Scientist: The target is a CpXC domain-containing protein from Acidobacteriota: MALDERDFFISRNDTRSDRLTCPRCKRVNEYQMRWVVRTRKDRIPPGADERDRALFAKLRDYMIRVDDSVTCKTCGKKFDIPSQHSLVFLQT

The starting nanobody, numbered sequentially along its chain, is: QVQLVESGGGLVQPGGRLRLSCAASGFTFPILLEQWYRQSPGTERELVAAIYIVLGITDYGDSVKGRFTISRDNAKTTVYLEMNSLKPEDTATYYCSAVDQDGRYWGRGTQVTVSS

Modelled complex:
Amino acid sequence: MALDERDFFISRNDTRSDRLTCPRCKRVNEYQMRWVVRTRKDRIPPGADERDRALFAKLRDYMIRVDDSVTCKTCGKKFDIPSQHSLVFLQT
Amino acid sequence: QVQLVESGGGLVQPGGRLRLSCAASGFTFPILLEQWYRQSPGTERELVAAIYIVLGITDYGDSVKGRFTISRDNAKTTVYLEMNSLKPEDTATYYCSAVDQDGRYWGRGTQVTVSS
């Protein structure tokens, strides 16, 4: 492998409305969350070897939520967002 | 042939420190997220720490914030958990987890026991 993951993707900042359940009051509210969207490049960069090309063909777009906590809009409890929900693969 | 191998567990006194390691091998796709979980008998697995590889963002469970640090040596494909100020309630089996686009993978675990 002559290239790595950083060579295959373009990053873009995005703000999205996420619906989260408060662990104390159980109310669902919407929160503005910061995300980084990672989109596979249209063309593989120069310097790719055969393994890089095979990998690149199969890569999926994904996004990662940057914010890790919110304050409940209903009851005011500050709560963490579970890390297993902070990485989302996108269909391409 | 994906493999995650934890090491560095053991017996330590309260207030002590340990460093856990998780060596990853056999992944086809880039690893995007690595985590440490722990589990005591009779309880559910609990997230301890996470690192998002590309962005370098780290996250911690409330009970370990300020005492534990997750880090990664990208050249060696190894993630670490530095555990300081250990307490009896930190006693558990610690599992490494890694996520790529195909799914989540687990190591077999390493035992940490904090006892006088």
């Amino acid at each position: 492998m002559a290239l790595d993951e950083r060579d295959f993707f373009i990053s873009r900042n995005d703000t999205r409305s996420d619906r989260l359940t408060c662990p104390r009051c159980k109310r669902v509210n919407e929160y503005q969350m910061r995300w980084v969207v990672r989109t596979r490049k249209d063309r593989i960069p120069p310097g790719a070897d055969e393994r890089d090309r095979a990998l690149f063909a199969k890569l999926r777009d994904y996004m990662i939520r940057v914010d890790d906590s919110v304050t409940c809009k209903t009851c005011g409890k500050k709560f963490d967002i579970p890390s297993q929900h902070s990485l989302v693969f996108l269909q391409t | 042939q994906v493999q995650l191998v934890e090491s560095g567990g053991g017996l330590v006194q309260p207030g002590g420190r340990l460093r856990l390691s998780c060596a990853a091998s056999g992944f086809t796709f880039p690893i995007l997220l690595e985590q440490w979980y722990r589990q005591s008998p009779g309880t559910e697995r609990e997230l301890v720490a996470a690192i998002y590889i590309v962005l370098g963002i780290t996250d911690y469970g409330d009970s370990v914030k300020g005492r534990f640090t997750i880090s990664r040596d990208n050249a060696k494909t190894t993630v670490y958990l530095e555990m300081n100020s250990l307490k009896p309630e930190d006693t558990a089996t610690y599992y490494c987890s890694a996520v790529d686009q195909d799914g989540r993978y687990w190591g077999r675990g390493t035992q940490v026991t904090v006892s006088s």

Colleague: All the structures and binding changes here are computational predictions, unconfirmed by measurement.

Scientist: What is the net effect on binding of L32I/V99M, in CDR1 and CDR3?

Colleague: A predicted net gain. Ile32 rests against the target's Tyr62, Leu87 and Phe89, as leucine does, and Met99 keeps valine's contact with Leu87. Elsewhere, binder Val54 picks up target Glu5, while binder Tyr52 leaves target Ser86. The new shapes may fit this hydrophobic patch better, though neither substitution can be credited alone. This candidate becomes the parent, the design on which further substitutions are made.

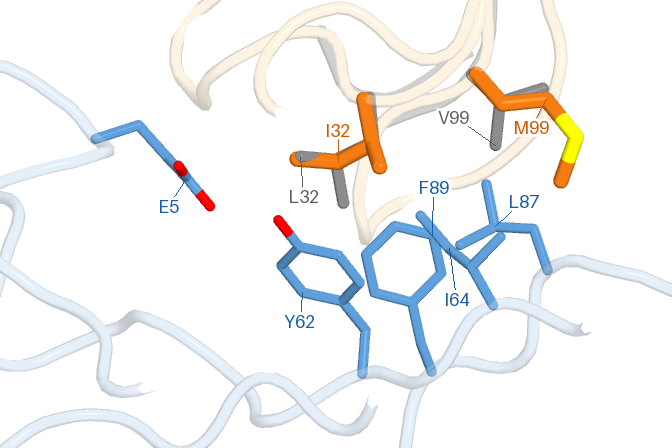
L32I/V99M, with old side chains in gray, new ones in orange, and target Glu5, Tyr62, Ile64, Leu87 and Phe89 in blue. Throughout, dashed lines are the polar contacts of just the one model drawn; only those that persist from model to model count as bonds in the text.

Scientist: Would you label D59R, in CDR2, a gain, a loss or neutral?

Colleague: A predicted gain. The binder's Asp59 sits near another negative charge, the target's Asp68. Arginine forms a salt bridge there instead, and hydrogen bonds to the backbone of target Arg65 and Val66. Trading repulsion for attraction probably explains the improvement, and D59R is carried forward.

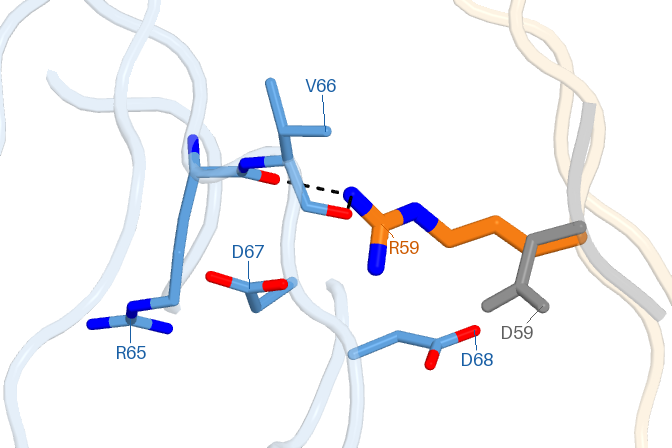
D59R beside target Arg65, Val66, Asp67 and Asp68.

Scientist: Does P30K/L55F, in CDR1 and CDR2, undermine what the parent does well?

Colleague: Yes, severely, in the prediction. Lys30 gains a salt bridge to target Asp4 but loses proline's contact with target Leu55. The binder's Phe55 keeps target Val36 and Ile64 and adds Arg38. Those contacts hardly explain so large a drop; losing proline's rigidity or adding a bulky ring may matter. The parent stays.

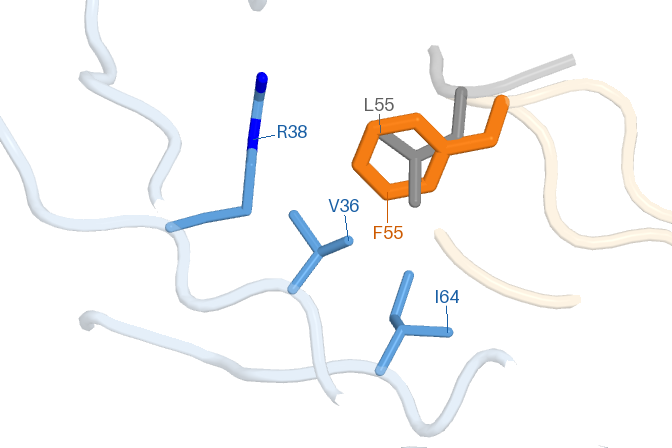
L55F with target Val36, Arg38 and Ile64.

Scientist: What is the net effect of L33I/L55Y, in the same two loops?

Colleague: A net loss in predicted binding. Ile33 touches target Leu87 just as leucine does, but the binder's Tyr55 holds only target Val36, giving up Ile64. Binder Val54 also shifts from target Glu5 to Val36 and Arg38. An aromatic ring may fit poorly at position 55, although neither ring is tested alone. Both substitutions are dropped.

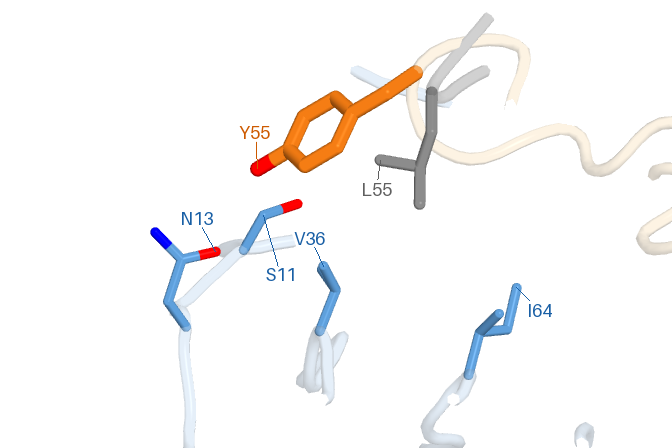
L55Y with target Ser11, Asn13, Val36 and Ile64.

Scientist: Gain, loss or neutral for M99V/Q101D, both in CDR3?

Colleague: A large predicted loss, so the parent stands. Val99 still meets target Leu87. Asp101 makes a salt bridge with target Arg60, but lacks glutamine's hydrogen bond to the backbone of target Lys58 and its contact with Leu59. Glutamine's reach may be worth more than the charge pair, though removing methionine could also contribute.

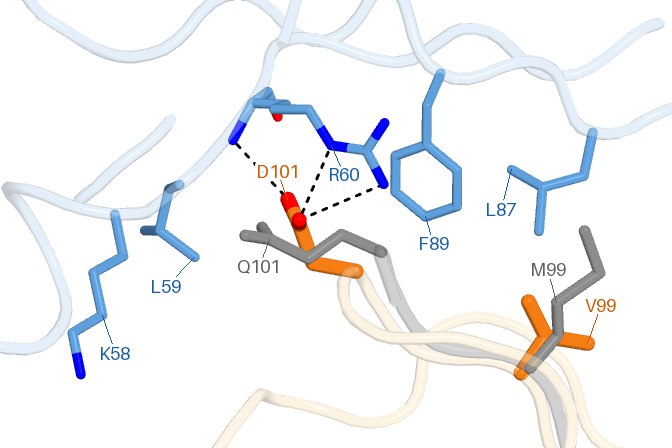
M99V/Q101D among target Lys58, Leu59, Arg60, Leu87 and Phe89.

Scientist: Does D100F, also in CDR3, undermine the parent?

Colleague: Yes, predicted binding falls sharply, and the candidate is set aside. Either side chain only grazes target Phe89. However, the neighboring binder Gln101 loses its hydrogen bond to target Lys58 and its packing against Arg60. Asp100 may therefore help hold the loop in shape while making little contact itself.

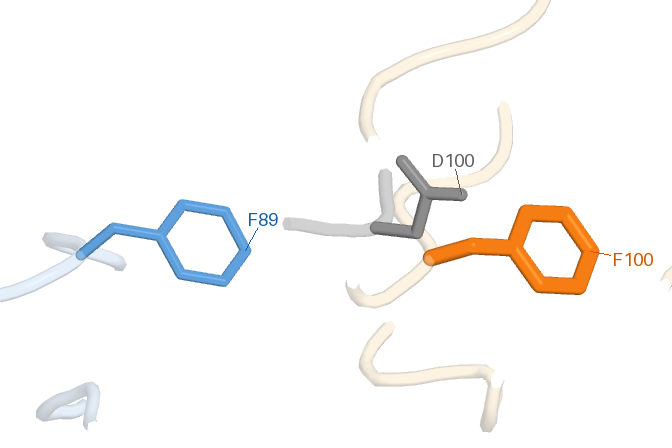
D100F with target Phe89.

Scientist: What is the net result of F29S/Y52D, in CDR1 and CDR2?

Colleague: A large computed loss. Binder Phe29 lies against target Leu55 and Lys58, whereas serine offers only a hydrogen bond to Lys58. Asp52 still touches target Ile64, but puts a charge beside that hydrophobic side chain. Binder Thr28 gains hydrogen bonds to target Lys58, and binder Arg59 loses one to target Val66. The new polar contacts seem a poor exchange for one or both rings, and the parent stays.

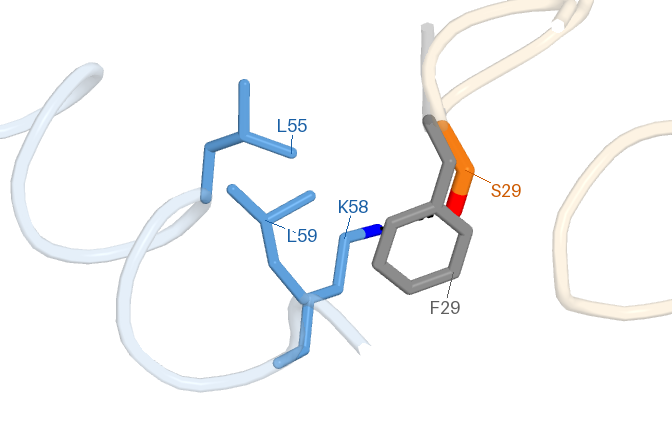
F29S beside target Leu55, Lys58 and Leu59.

Scientist: How would you label L33F, in CDR1?

Colleague: As a predicted loss. Phenylalanine keeps leucine's contact with target Leu87 and adds Ser83, while binder Ile57 reaches target Val66. These added contacts don't account for the result; perhaps the ring is too bulky here. Leu33 is retained.

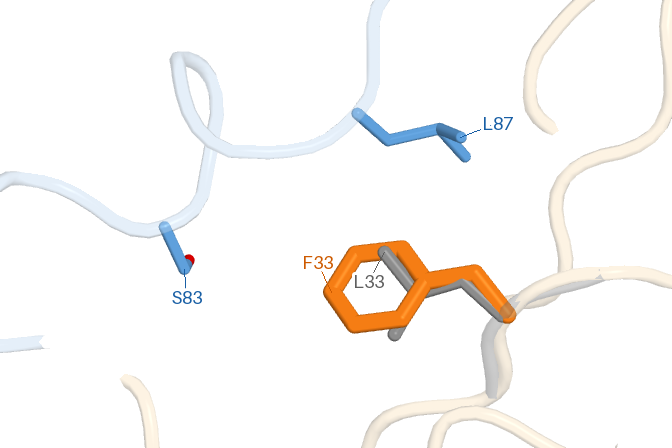
L33F with target Ser83 and Leu87.

Scientist: Does Y52G/Q101L, in CDR2 and CDR3, undermine the parent's strengths?

Colleague: Yes, it is predicted to do far worse and is dropped. The candidate cannot be placed reliably on the target, so its contacts are unknown. Glycine removes the ring that meets target Ile64 in the parent, and leucine cannot make glutamine's side-chain hydrogen bonds to the target backbone. Either could be responsible.

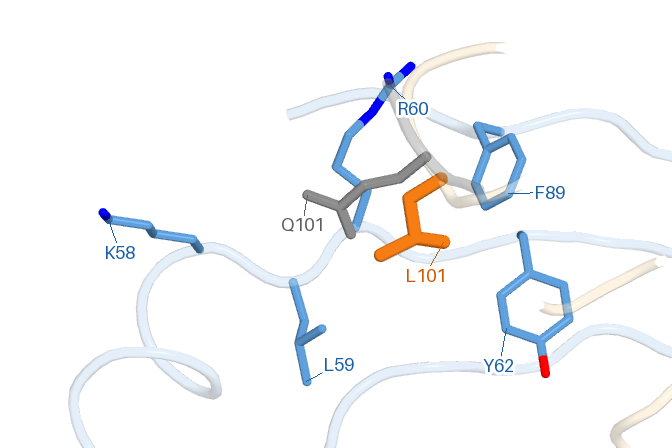
Q101L laid onto the parent's pose, with target Lys58, Leu59, Arg60, Tyr62 and Phe89.

Scientist: What is the net effect of I32L/V54F, in CDR1 and CDR2?

Colleague: A modelled net loss. Leu32 keeps target Tyr62, Leu87 and Phe89 and adds Glu5. Phe54 lies against target Glu5 and Arg6, as valine does. The contacts offer no clear cause, and the two effects can't be separated. The parent is unchanged.

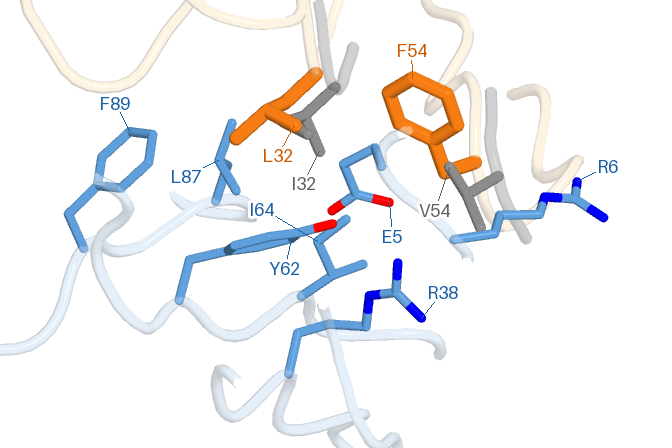
I32L/V54F with target Glu5, Arg6, Arg38, Tyr62, Ile64, Leu87 and Phe89.

Scientist: Is R59D/Q101H, in CDR2 and CDR3, a gain, a loss or neutral?

Colleague: A large predicted loss, with no dependable model of the complex. Aspartate presumably gives up the salt bridge to target Asp68 and restores the repulsion. Histidine may also be unable to reproduce glutamine's bonds to the backbone of target Lys58 and Arg60. Neither is kept.

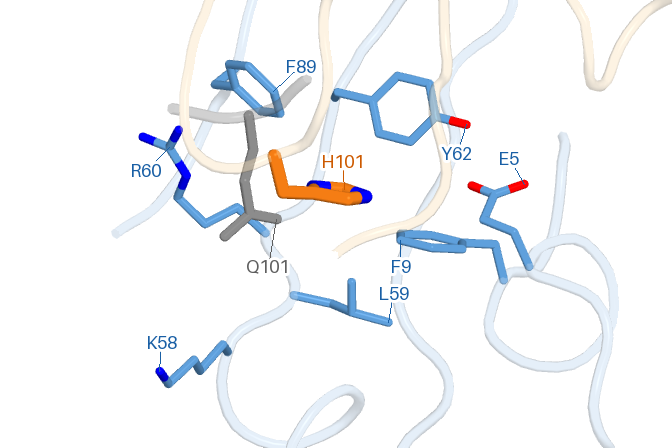
Q101H with target Glu5, Phe9, Lys58, Leu59, Arg60, Tyr62 and Phe89.

Scientist: Does I32V, in CDR1, undermine the parent?

Colleague: No, it is expected to keep pace. Valine is one carbon smaller but meets the same target Tyr62, Leu87 and Phe89. Both residues branch next to the backbone, a shape that may suit this patch. With no advantage to valine, Ile32 stays.

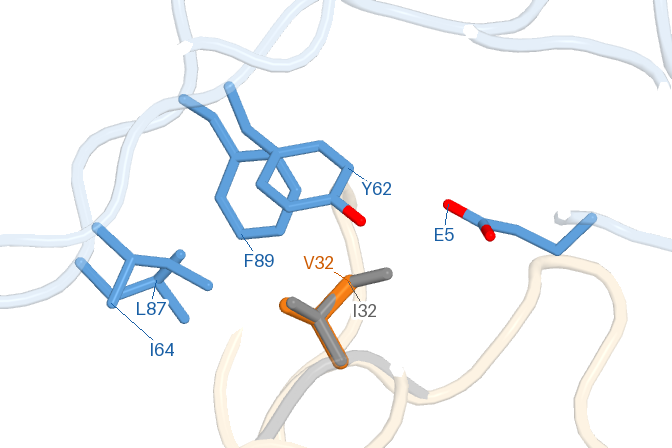
I32V with target Glu5, Tyr62, Ile64, Leu87 and Phe89.

Scientist: What is the net effect of V54W/R104Y, in CDR2 and CDR3?

Colleague: A net gain in predicted binding. Trp54 extends valine's contacts with target Glu5 and Arg6 to Asp4. Tyr104 settles against target Gln84, which arginine only brushes. The binder's Leu33 moves from target Leu87 to Ser83 and Gln84, and its framework Tyr37 hydrogen bonds to Gln84, although its Gln101 loses contact with target Leu59. Broad rings with polar groups may suit these polar surfaces, but their separate contributions are unknown. This candidate becomes the parent.

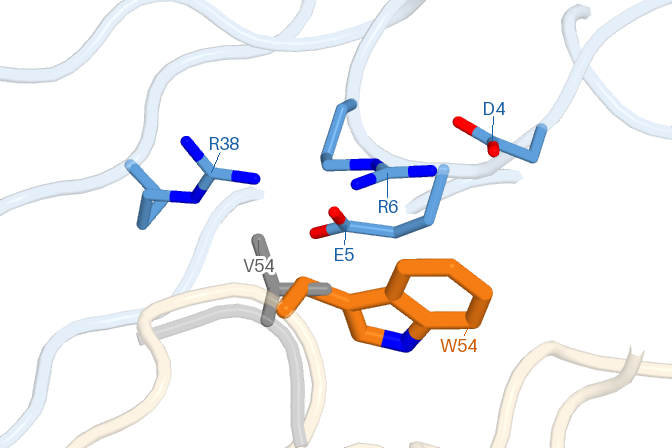
V54W beside target Asp4, Glu5, Arg6 and Arg38.

Scientist: Gain, loss or neutral for A50T/W54H, both in CDR2?

Colleague: A computed loss. Position 50 makes little contact either way, skimming target Ser83 as alanine and Asp68 as threonine. His54 keeps target Glu5 but loses Asp4 and Arg6. Binder Leu33 and Tyr37 also leave target Gln84, finding Ile64 and Ser83 respectively. The smaller ring or this rearrangement could be the cause, and the parent stands.

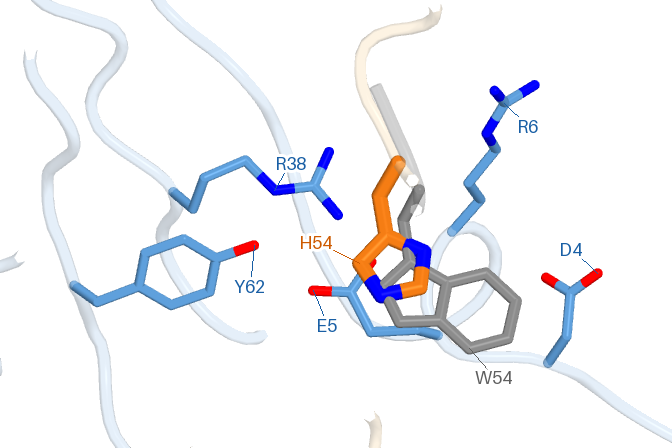
W54H with target Asp4, Glu5, Arg6, Arg38 and Tyr62.

Scientist: Does R59Y/M99L, in CDR2 and CDR3, undermine what the parent does well?

Colleague: Yes, according to the prediction. Tyr59 keeps the hydrogen bond to the backbone of target Arg65, but loses the one to Val66 and the salt bridge to Asp68. In this parent, binder Met99 spans target Gln84, Leu87 and Phe89, whereas leucine reaches only Leu87. Binder Leu33 and Tyr37 again lose target Gln84. Both charge and reach may matter, and neither substitution is kept.

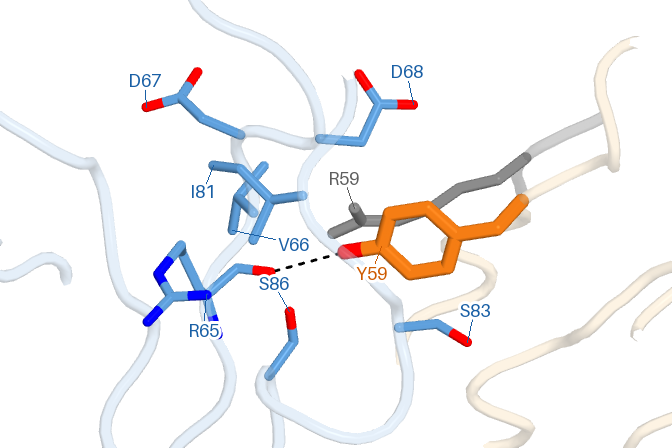
R59Y with target Arg65, Val66, Asp67, Asp68, Ile81, Ser83 and Ser86.

Scientist: What is the net effect of Y104F, in CDR3?

Colleague: No net effect is predicted. Phenylalanine rests against target Gln84 as tyrosine does, suggesting that the hydroxyl adds little. The parent keeps Tyr104.

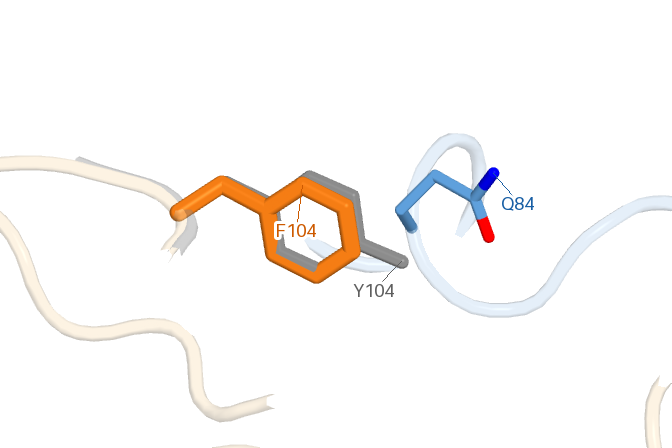
Y104F beside target Gln84.

Scientist: Which design comes out best overall?

Colleague: The one carrying L32I/V54W/D59R/V99M/R104Y. It is predicted to bind far better than the starting nanobody, with a confidently modelled interface. Its sequence is: QVQLVESGGGLVQPGGRLRLSCAASGFTFPIILEQWYRQSPGTERELVAAIYIWLGITRYGDSVKGRFTISRDNAKTTVYLEMNSLKPEDTATYYCSAMDQDGYYWGRGTQVTVSS

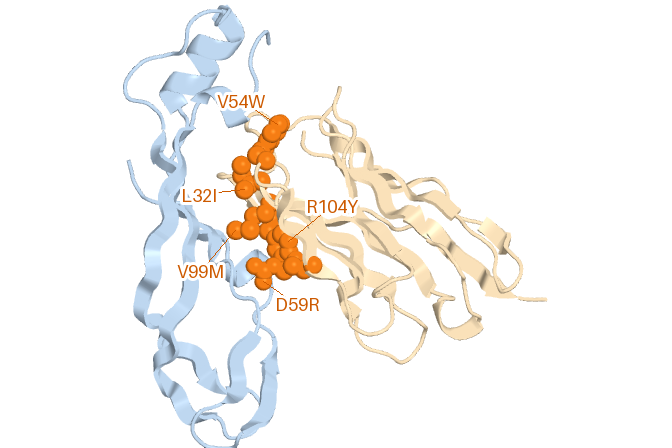
The whole final complex, with the target in pale blue, the binder in pale orange, and side chains that differ from the start as orange spheres.

Scientist: So what does this target want from a binder?

Colleague: The clearest predicted preference is for arginine at binder position 59, pairing with target Asp68 and bonding to the nearby backbone. The predictions also favor hydrophobic side chains over target Tyr62, Leu87 and Phe89: isoleucine or valine at binder position 32, and methionine at 99. Tryptophan at 54 covers target Asp4 to Arg6, while tyrosine or phenylalanine at 104 joins binder Leu33 and Tyr37 around target Gln84. They favor keeping the binder's Gln101 for its hydrogen bonds to the target backbone, Asp100 beside it, and Phe29, Pro30, Tyr52 and Leu55 for packing. Many of these preferences come from paired substitutions, so they are less certain individually.

The predictions disfavor aspartate at binder position 59 and phenylalanine at 33 or 100. More tentatively, they argue against aromatic rings at 55, removing the rings at 29 and 52, and replacing Gln101. An added contact or salt bridge is not enough to improve predicted binding, particularly when existing packing or backbone hydrogen bonds are lost along the way.